Engineer: The target is the bacterial nitrogen fixation protein NifT: MANIIISQAADGGLTFYMPKKDLEEKVQSLEYTQAEKWGGELKLASGQSYYIDPIIKPQLPKSLRARRMD

The starting antibody Fv, numbered sequentially along each chain, is: VH: QVQLVESGGGVVRPGRSLRLSCAASGFKDDDGASNWVRQAPGKGLEWVAYIEQFWPEKYYRDSVKGRFTISRDDSKNTLYLQMNSLRTEDTAVYYCARETPLFPDDGNLFAYYLVWGLGTTVTVSS VL: DIVMTQSPLSLSVTPGEPASISCRSSQSVKRMFGLTFLDWYLQKPGHSPQLLIYLASNRFSGVPDRFSGSGSGTEYTLKISRVEAEDVGVYYCMQERKNYLTFGQGTKLEIK

Here is the predicted structure of the unmutated complex.
Amino acid sequence: MANIIISQAADGGLTFYMPKKDLEEKVQSLEYTQAEKWGGELKLASGQSYYIDPIIKPQLPKSLRARRMD
Amino acid sequence: QVQLVESGGGVVRPGRSLRLSCAASGFKDDDGASNWVRQAPGKGLEWVAYIEQFWPEKYYRDSVKGRFTISRDDSKNTLYLQMNSLRTEDTAVYYCARETPLFPDDGNLFAYYLVWGLGTTVTVSS
Amino acid sequence: DIVMTQSPLSLSVTPGEPASISCRSSQSVKRMFGLTFLDWYLQKPGHSPQLLIYLASNRFSGVPDRFSGSGSGTEYTLKISRVEAEDVGVYYCMQERKNYLTFGQGTKLEIK
């Protein structure tokens, strides 16, 4: 499990940040975006994917635990 | 309780090889990386090598590249340092040091700190 | 690579008096969201290093409140308000960037 921060980007999309690596990437897609179900597969612009256990849509920025999908 | 125990140190002549081991216990599933850090007699701490927990990435200080190999066996929860072509300058106490998360639930504050082993002594002399 | 420079390299302090150790980085160690991954470790004689301060200013569990950390950008300071005999050892600042660690040279603290 990795510790990440998801935040609202200036263009209205999502930004992925991993503090441990000082790694910031744009989120390409998120599987679930509904108010009552938010998370699932998070795909980065680089092609790397993570999985966030679905939750009620949080206020951003939000610290989360995510599993790397390879 | 988390614990790290190094072994495999000894006295060897220049040009020889040693393999250090670091047995870990009590650690949770996390993204923490593992390190070897050394300390020559009377000197400061010097980072040697780094290996990611969940990625195949490895990093070395320049003076050991090509001679030392960091590795891990996840089934034994053990970190290794293979040291080839040893030089007198490699004489030091070698510590394994593992990144451990401090508080996973603070919302906005993430920290890692190093848990250190007890050290194992490597002496390279003629 | 980031170079961490400590000053002074050695201190001799009368018990009960304050001590101050500085650590300067060749580049900013600041991360996003106000995070500053700059830690202070104490290595007591004959022991492994132990954490004192993390994220520049936070005391690790069990560390006495006479220890404090501060700083930003490239300059950081560890202060001990009243030095005690148990504080003897070598103090290191440390940072992690690009998957490698960098230590300052160490500051040896002794009692007069």
């Amino acid at each position: 499990m990795a510790n990440i921060i998801i935040s609202q980007a200036a263009d209205g999309g999502l930004t992925f940040y991993m503090p441990k690596k000082d790694l910031e990437e744009k989120v390409q897609s998120l599987e679930y975006t509904q108010a009552e179900k938010w998370g699932g597969e998070l795909k980065l612009a680089s092609g790397q994917s993570y999985y966030i256990d679905p939750i009620i849509k949080p206020q951003l920025p939000k610290s989360l635990r995510a599993r790397r999908m390879d | 309780q988390v614990q790290l125990v190094e072994s495999g140190g000894g006295v060897v002549r220049p040009g020889r090889s040693l393999r250090l081991s670091c047995a870990a216990s009590g650690f949770k599933d996390d993204d923490g990386a593992s390190n070897w850090v050394r300390q020559a007699p009377g000197k400061g701490l010097e980072w040697v090598a780094y290996i990611e927990q969940f990625w195949p990435e490895k990093y070395y200080r320049d003076s050991v590249k090509g001679r030392f190999t960091i590795s891990r066996d996840d089934s034994k929860n053990t970190l290794y340092l293979q040291m080839n072509s040893l030089r007198t300058e490699d004489t030091a106490v070698y510590y394994c040091a593992r990144e451990t998360p401090l508080f996973p639930d603070d919302g906005n504050l993430f920290a890692y700190y190093l848990v250190w082993g007890l050290g194992t002594t490597v002496t390279v002399s003629s | 690579d980031i170079v961490m420079t400590q000053s002074p390299l050695s201190l001799s302090v009368t018990p009960g008096e304050p001590a101050s150790i500085s650590c300067r980085s060749s580049q900013s160690v600041k991360r996003m969201f106000g995070l500053t991954f700059l830690d202070w470790y104490l290595q007591k004689p004959g022991h492994s290093p132990q954490l004192l301060i993390y994220l520049a200013s936070n005391r690790f569990s069990g560390v006495p409140d006479r220890f404090s950390g501060s700083g930003s950008g490239t300059e950081y300071t560890l202060k001990i308000s009243r030095v005690e005999a148990e504080d003897v050892g070598v103090y290191y600042c440390m940072q992690e960037r690009k998957n490698y660690l960098t230590f300052g040279q160490g500051t040896k603290l002794e009692i007069k």

Analyst: Every structure and binding outcome here comes from computational prediction, not measurement.

Engineer: True or false: light M32→K is predicted to outperform the starting design.

Analyst: True, and it becomes the running best. Like methionine, lysine rests against target Y17 and E24 and hydrogen-bonds to Y17 through its backbone. Its positive tip adds a salt bridge to E24, the likely source of the gain.

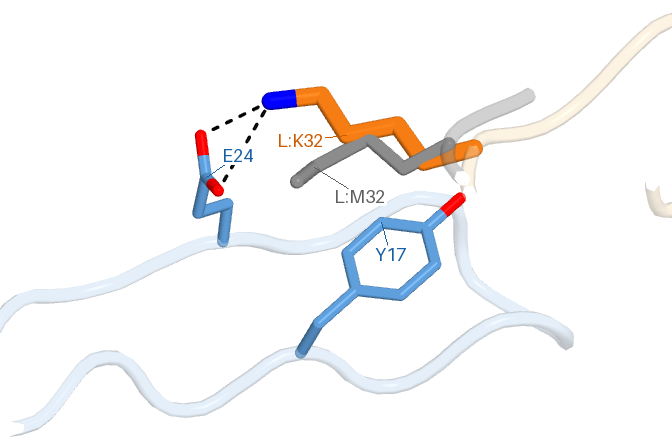
Light M32→K beside target Y17 and E24, with the old side chain gray, the new one orange and target residues blue. Throughout, dashed lines are the polar contacts of just the one model drawn; the text counts only contacts that most of the models share.

Engineer: Does heavy E99→W + light R31→Y hold the target more firmly than the running best?

Analyst: No, far less firmly in the prediction. Heavy E99 pairs with target K20, and light R31 hydrogen-bonds to the target backbone at P19 and K20. Bulky aromatics probably disrupt these polar links, but the variant cannot be placed reliably, and neither edit is isolated.

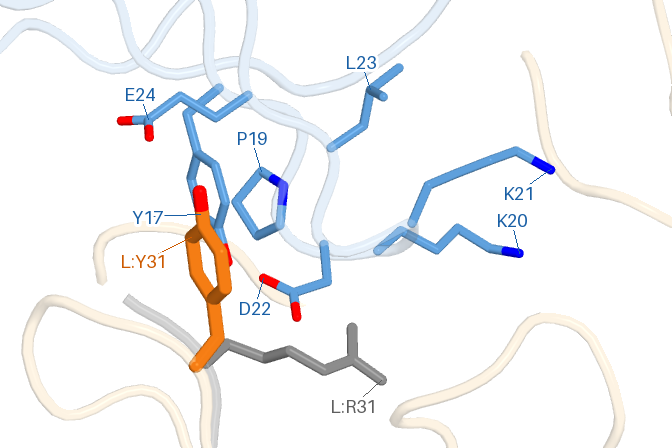
Light R31→Y, laid onto the earlier pose, near target P19, K20 and D22.

Engineer: Is heavy F54→Y + light R97→H worth pursuing for binding?

Analyst: Yes, it is predicted to bind better, and both edits carry forward. Heavy 54 goes from grazing target R68 to grazing M1, while light 97 has no stable contact either way. Heavy E57 gains a salt bridge to target R68, but other links vanish, so the contacts offer no clear explanation.

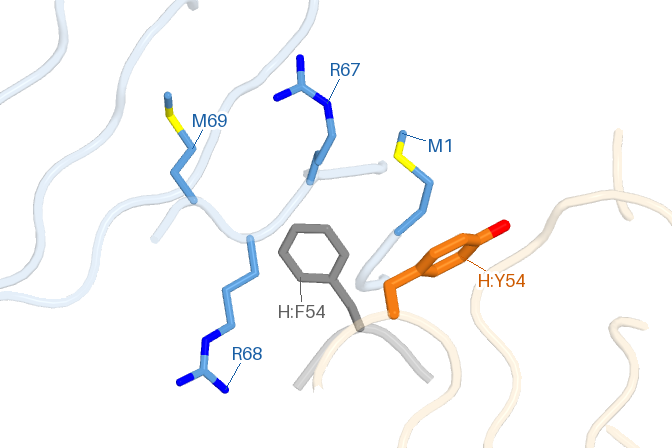
Heavy F54→Y near target M1 and R68.

Engineer: Is the effect of heavy L109→F on affinity positive, negative or null?

Analyst: Negative, as modelled. Leucine lies against target N3, S63, L64 and R65, with a backbone hydrogen bond to N3. Phenylalanine only brushes S63, suggesting that the ring fits poorly in this version of the loop.

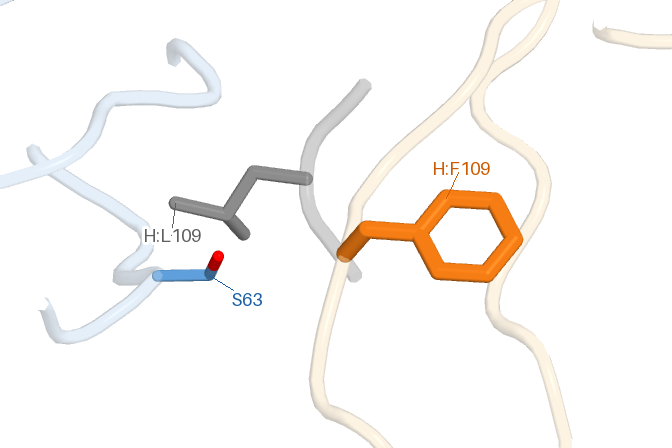
Heavy L109→F near target S63, with the old binder laid onto the new pose.

Engineer: True or false: light F37→S would outperform the running best.

Analyst: False, it is expected to underperform. The ring covers target P19 and K20, whereas little serine makes no lasting contact. The pose shifts and heavy F110 leaves target I5 and P19, so the ring may help seat the target.

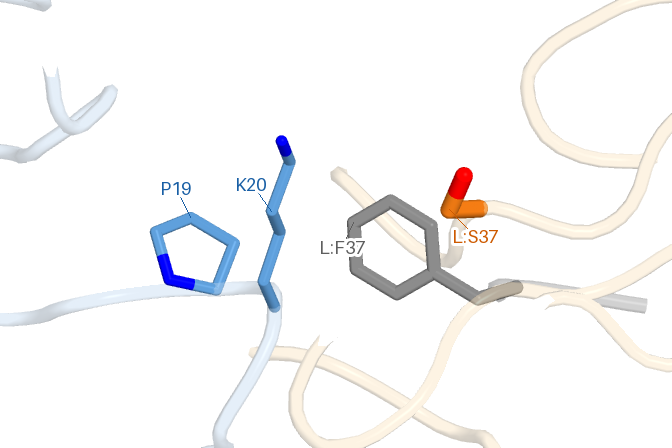
Light F37→S beside target P19 and K20.

Engineer: I'm curious whether light K32→T leaves the target bound more firmly.

Analyst: No, predicted binding is far weaker. Threonine retains the contacts with target Y17 but loses the E24 salt bridge. Together with lysine's advantage over methionine, this suggests that a long, positive side chain suits the spot.

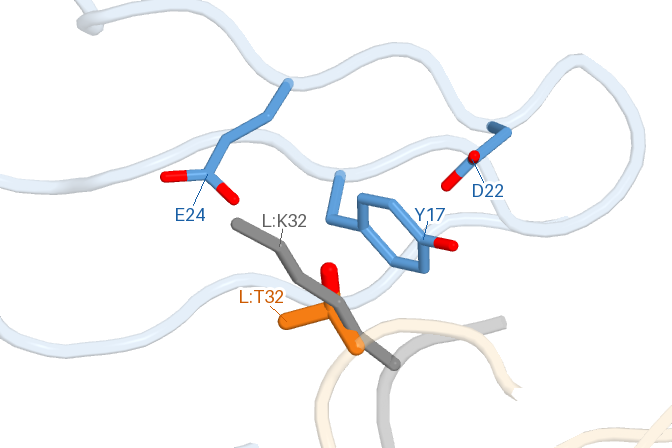
Light K32→T with target Y17, D22 and E24.

Engineer: Is heavy N108→P + heavy L109→F worth pursuing?

Analyst: No, it is computed to bind worse. Proline gains a backbone hydrogen bond to target S63 that asparagine lacks. However, heavy 109 trades its broad contacts for target I5 alone, and heavy F110 loses target I5 and P19. Those losses probably outweigh the bond.

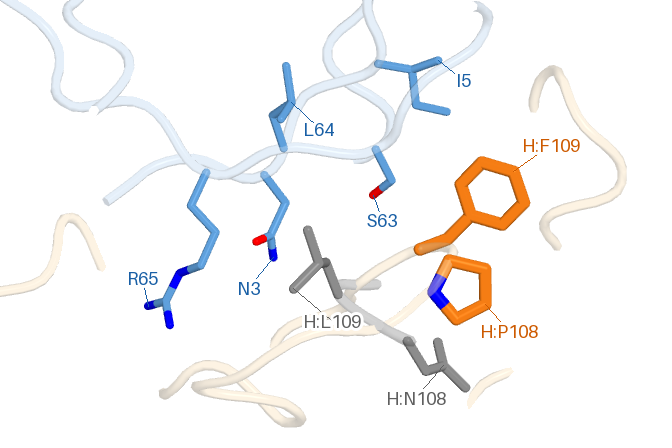
Heavy N108→P + heavy L109→F near target N3, I5 and S63.

Engineer: What is the effect on affinity of heavy P101→V + heavy N108→P + heavy L109→F + heavy L114→Y?

Analyst: Strongly positive in the prediction, and all four join the running best. The pose shifts. Heavy V101 makes a backbone hydrogen bond to target R65, which proline only grazed. Heavy P108 bonds backbone to backbone with target S63, heavy F109 moves onto target I5 and P61, and heavy Y114 newly brushes target K20.

The edits at heavy 108 and 109 lose as a pair, so they apparently need one or both of the others. Valine has the backbone NH that proline lacks, which might help the loop meet the target's strand, but no design isolates it.

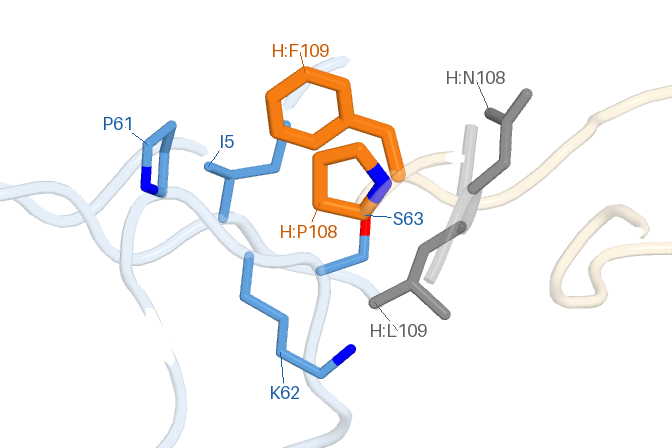
Heavy N108→P + heavy L109→F near target I5, P61, K62 and S63, with the old binder laid onto the new pose.

Engineer: True or false: heavy D29→I + light F60→H would beat the running best.

Analyst: False, it is predicted to underperform. Heavy 29 loses a faint contact with target R65, and light 60 stays off the target. The salt bridge from heavy D31 to target R65 also disappears, so the cost may be indirect.

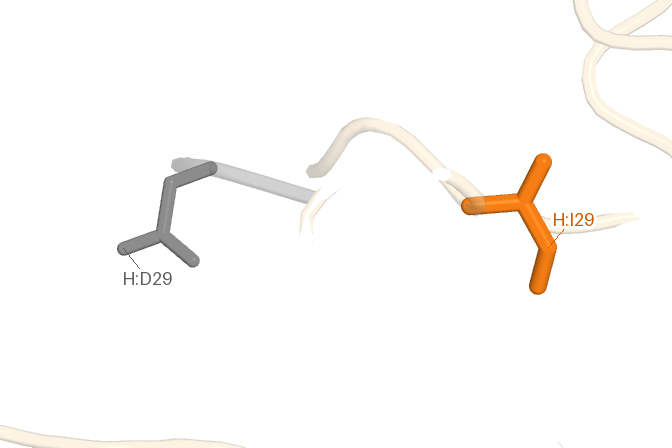
Heavy D29→I, with the old binder laid onto the new pose and no target residue close enough to draw.

Engineer: Does heavy D31→Y + heavy F103→E + heavy P108→T + heavy F110→S give a firmer hold?

Analyst: No, the modelled hold is weaker. Heavy 31 loses its salt bridge to target R65, though heavy E103 forms one. Heavy T108 and S110 keep their backbone bonds to target S63, but serine gives up the ring's packing against target N3, S63, L64 and R65. The losses at heavy 31 and 110 are both plausible causes.

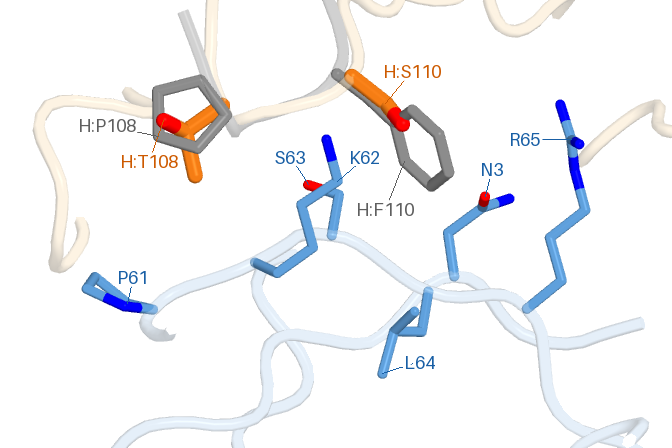
Heavy P108→T + heavy F110→S near target N3, S63, L64 and R65.

Engineer: Is heavy W55→E worth pursuing?

Analyst: Not for binding, which is predicted to be about the same, so tryptophan stays. Its contacts with target M18, K21, Y50 and R68 give way to a salt bridge with R68. Charge pairing seems to compensate for the lost surface.

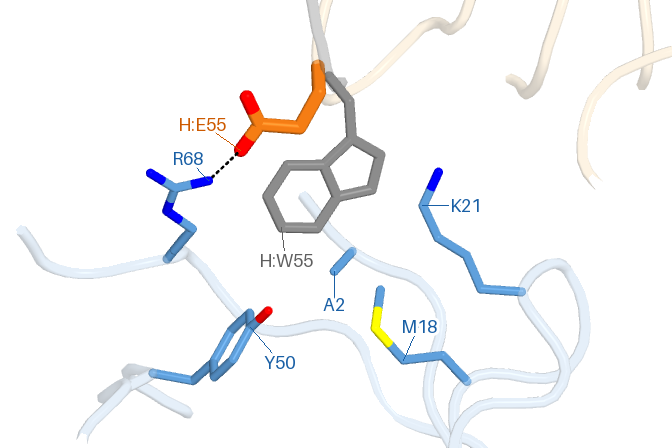
Heavy W55→E among target M18, K21, Y50 and R68.

Engineer: Is heavy Y54→P + light F33→V positive, negative or null for affinity?

Analyst: Strongly negative, as computed. Heavy Y54 lies against target M1, A2 and R68 and bonds to the R68 backbone, while proline merely skims M1. Light F33 spans target I5, S7, Y17 and P61, while valine reaches only Y17. Either loss of coverage could contribute.

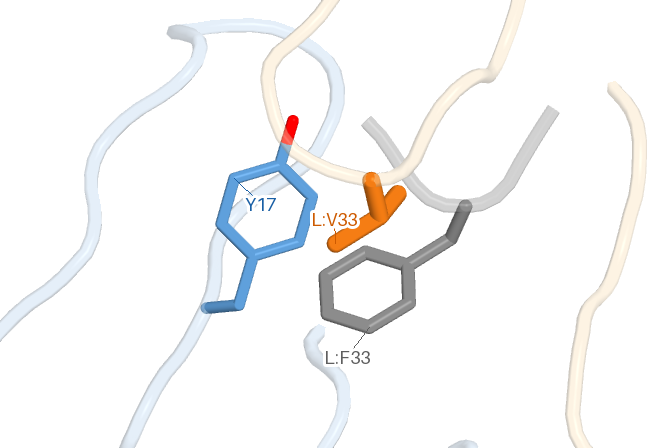
Light F33→V near target Y17, with the old binder laid onto the new pose.

Engineer: True or false: heavy F103→E alone would outperform the running best.

Analyst: True by the prediction, and it is kept. A ring that hardly reaches target K62 and S63 becomes a carboxylate paired with K62. Either the salt bridge or the removal of a poorly packed ring could help. This edit also appears in an earlier losing design, showing how a group can hide a useful change.

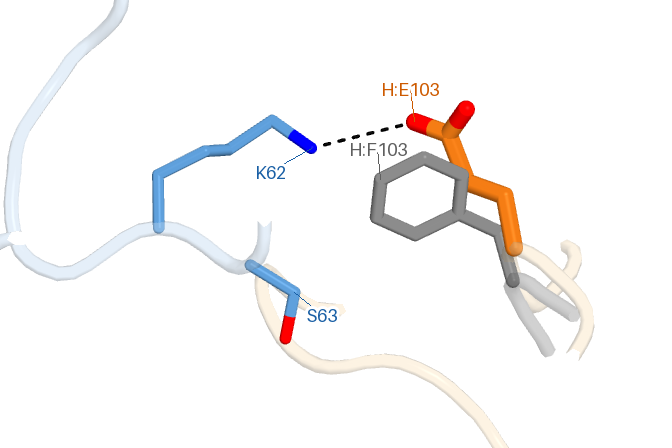
Heavy F103→E beside target K62 and S63.

Engineer: Is the target bound more firmly with heavy K58→T + heavy Y112→F?

Analyst: No, less firmly in the model. Heavy 58 has no stable contact before or after. Without its hydroxyl, heavy 112 moves from target K20 to N3, and heavy V101 loses its bond to target R65. That rearrangement may be the cost, though the edits are not separated.

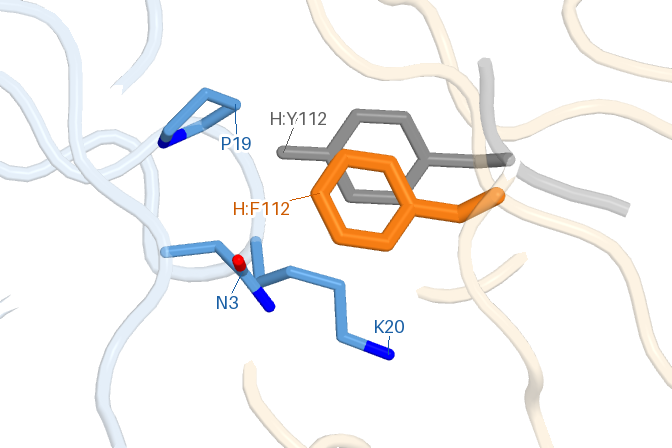
Heavy Y112→F near target N3, P19 and K20.

Engineer: Is heavy Y54→D + light E96→D worth pursuing?

Analyst: Not for binding. The prediction is about level, and neither edit is kept. Light 96 still pairs with target K20 despite being shorter. Heavy 54 gives up target A2, R67 and R68 but hydrogen-bonds to the M1 backbone, which may compensate.

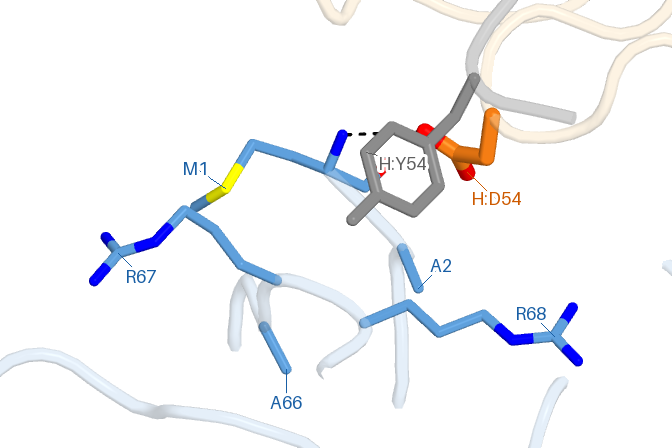
Heavy Y54→D near target M1, A2, R67 and R68.

Engineer: Which way does light F33→M move affinity?

Analyst: The computed effect is roughly null, so phenylalanine stays. Methionine keeps target I5 but drops S7, Y17 and P61. A flexible hydrophobic chain apparently serves as well as the ring.

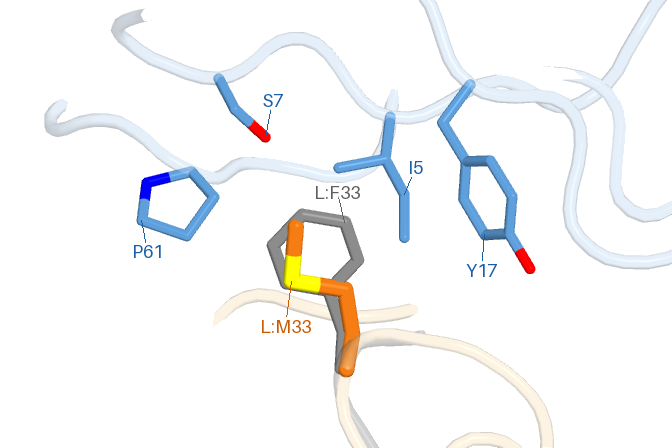
Light F33→M with target I5, S7, Y17 and P61.

Engineer: True or false: heavy P108→E + light F33→M would outperform the running best.

Analyst: False, it is predicted to do far worse. Light M33 touches target I5 and P61 and is tolerated alone, which points to the heavy edit or the combination. Glutamate loses proline's contact with target K62 and its backbone bond to S63. Proline's rigidity may help hold the loop against that strand.

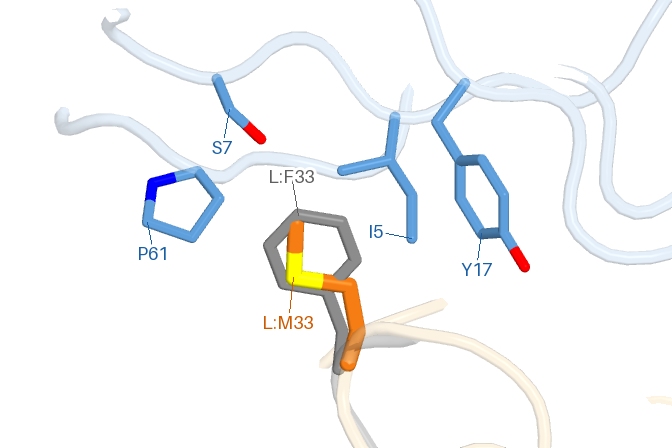
Light F33→M beside target I5, S7, Y17 and P61.

Engineer: Does heavy E103→P leave the target bound more firmly?

Analyst: No, about as firmly in the prediction, so glutamate stays. Proline loses the salt bridge to target K62 and only grazes R65. The tie suggests that glutamate's earlier gain may owe more to replacing phenylalanine than to charge pairing.

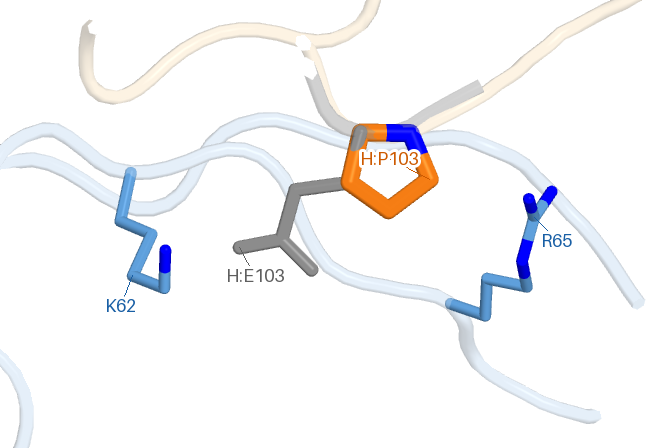
Heavy E103→P near target K62 and R65.

Engineer: Which design is best overall?

Analyst: The one carrying heavy F54→Y + P101→V + F103→E + N108→P + L109→F + L114→Y and light M32→K + R97→H. It is predicted to bind far better than the start, with a confidently modelled interface. Its sequence is: VH: QVQLVESGGGVVRPGRSLRLSCAASGFKDDDGASNWVRQAPGKGLEWVAYIEQYWPEKYYRDSVKGRFTISRDDSKNTLYLQMNSLRTEDTAVYYCARETVLEPDDGPFFAYYYVWGLGTTVTVSS VL: DIVMTQSPLSLSVTPGEPASISCRSSQSVKRKFGLTFLDWYLQKPGHSPQLLIYLASNRFSGVPDRFSGSGSGTEYTLKISRVEAEDVGVYYCMQEHKNYLTFGQGTKLEIK

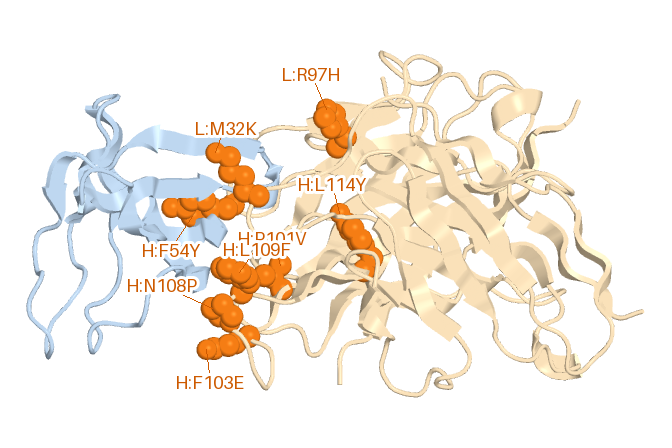
The whole final complex, with the target pale blue, the binder pale orange and side chains that differ from the start as orange spheres.

Engineer: What does this target want from a binder?

Analyst: The predictions favor matching its charges, most clearly with a long, positive side chain at light 32 facing target E24. Acids at heavy 99 and light 96 meet target K20, and heavy E52 meets target K21.

They also favor a heavy CDR3 loop whose backbone bonds to target S63 and R65, through heavy V101, P108 and F110. Aromatic packing surrounds these bonds: heavy F109 on target I5 and P61, heavy F110 on target N3 and L64, light F37 on target P19 and K20, and heavy Y112 on target K20. There is more freedom at heavy 54 (tyrosine or aspartate), heavy 55 (tryptophan or glutamate), heavy 103 (glutamate or proline) and light 33 (phenylalanine or methionine).

They disfavor short side chains at light 32 and 37, probably glutamate at heavy 108, and heavy F109 without its accompanying loop edits. On evidence from combined edits only, they also discourage bulky aromatics at heavy 99 and light 31, and small replacements for heavy F110 and light F33.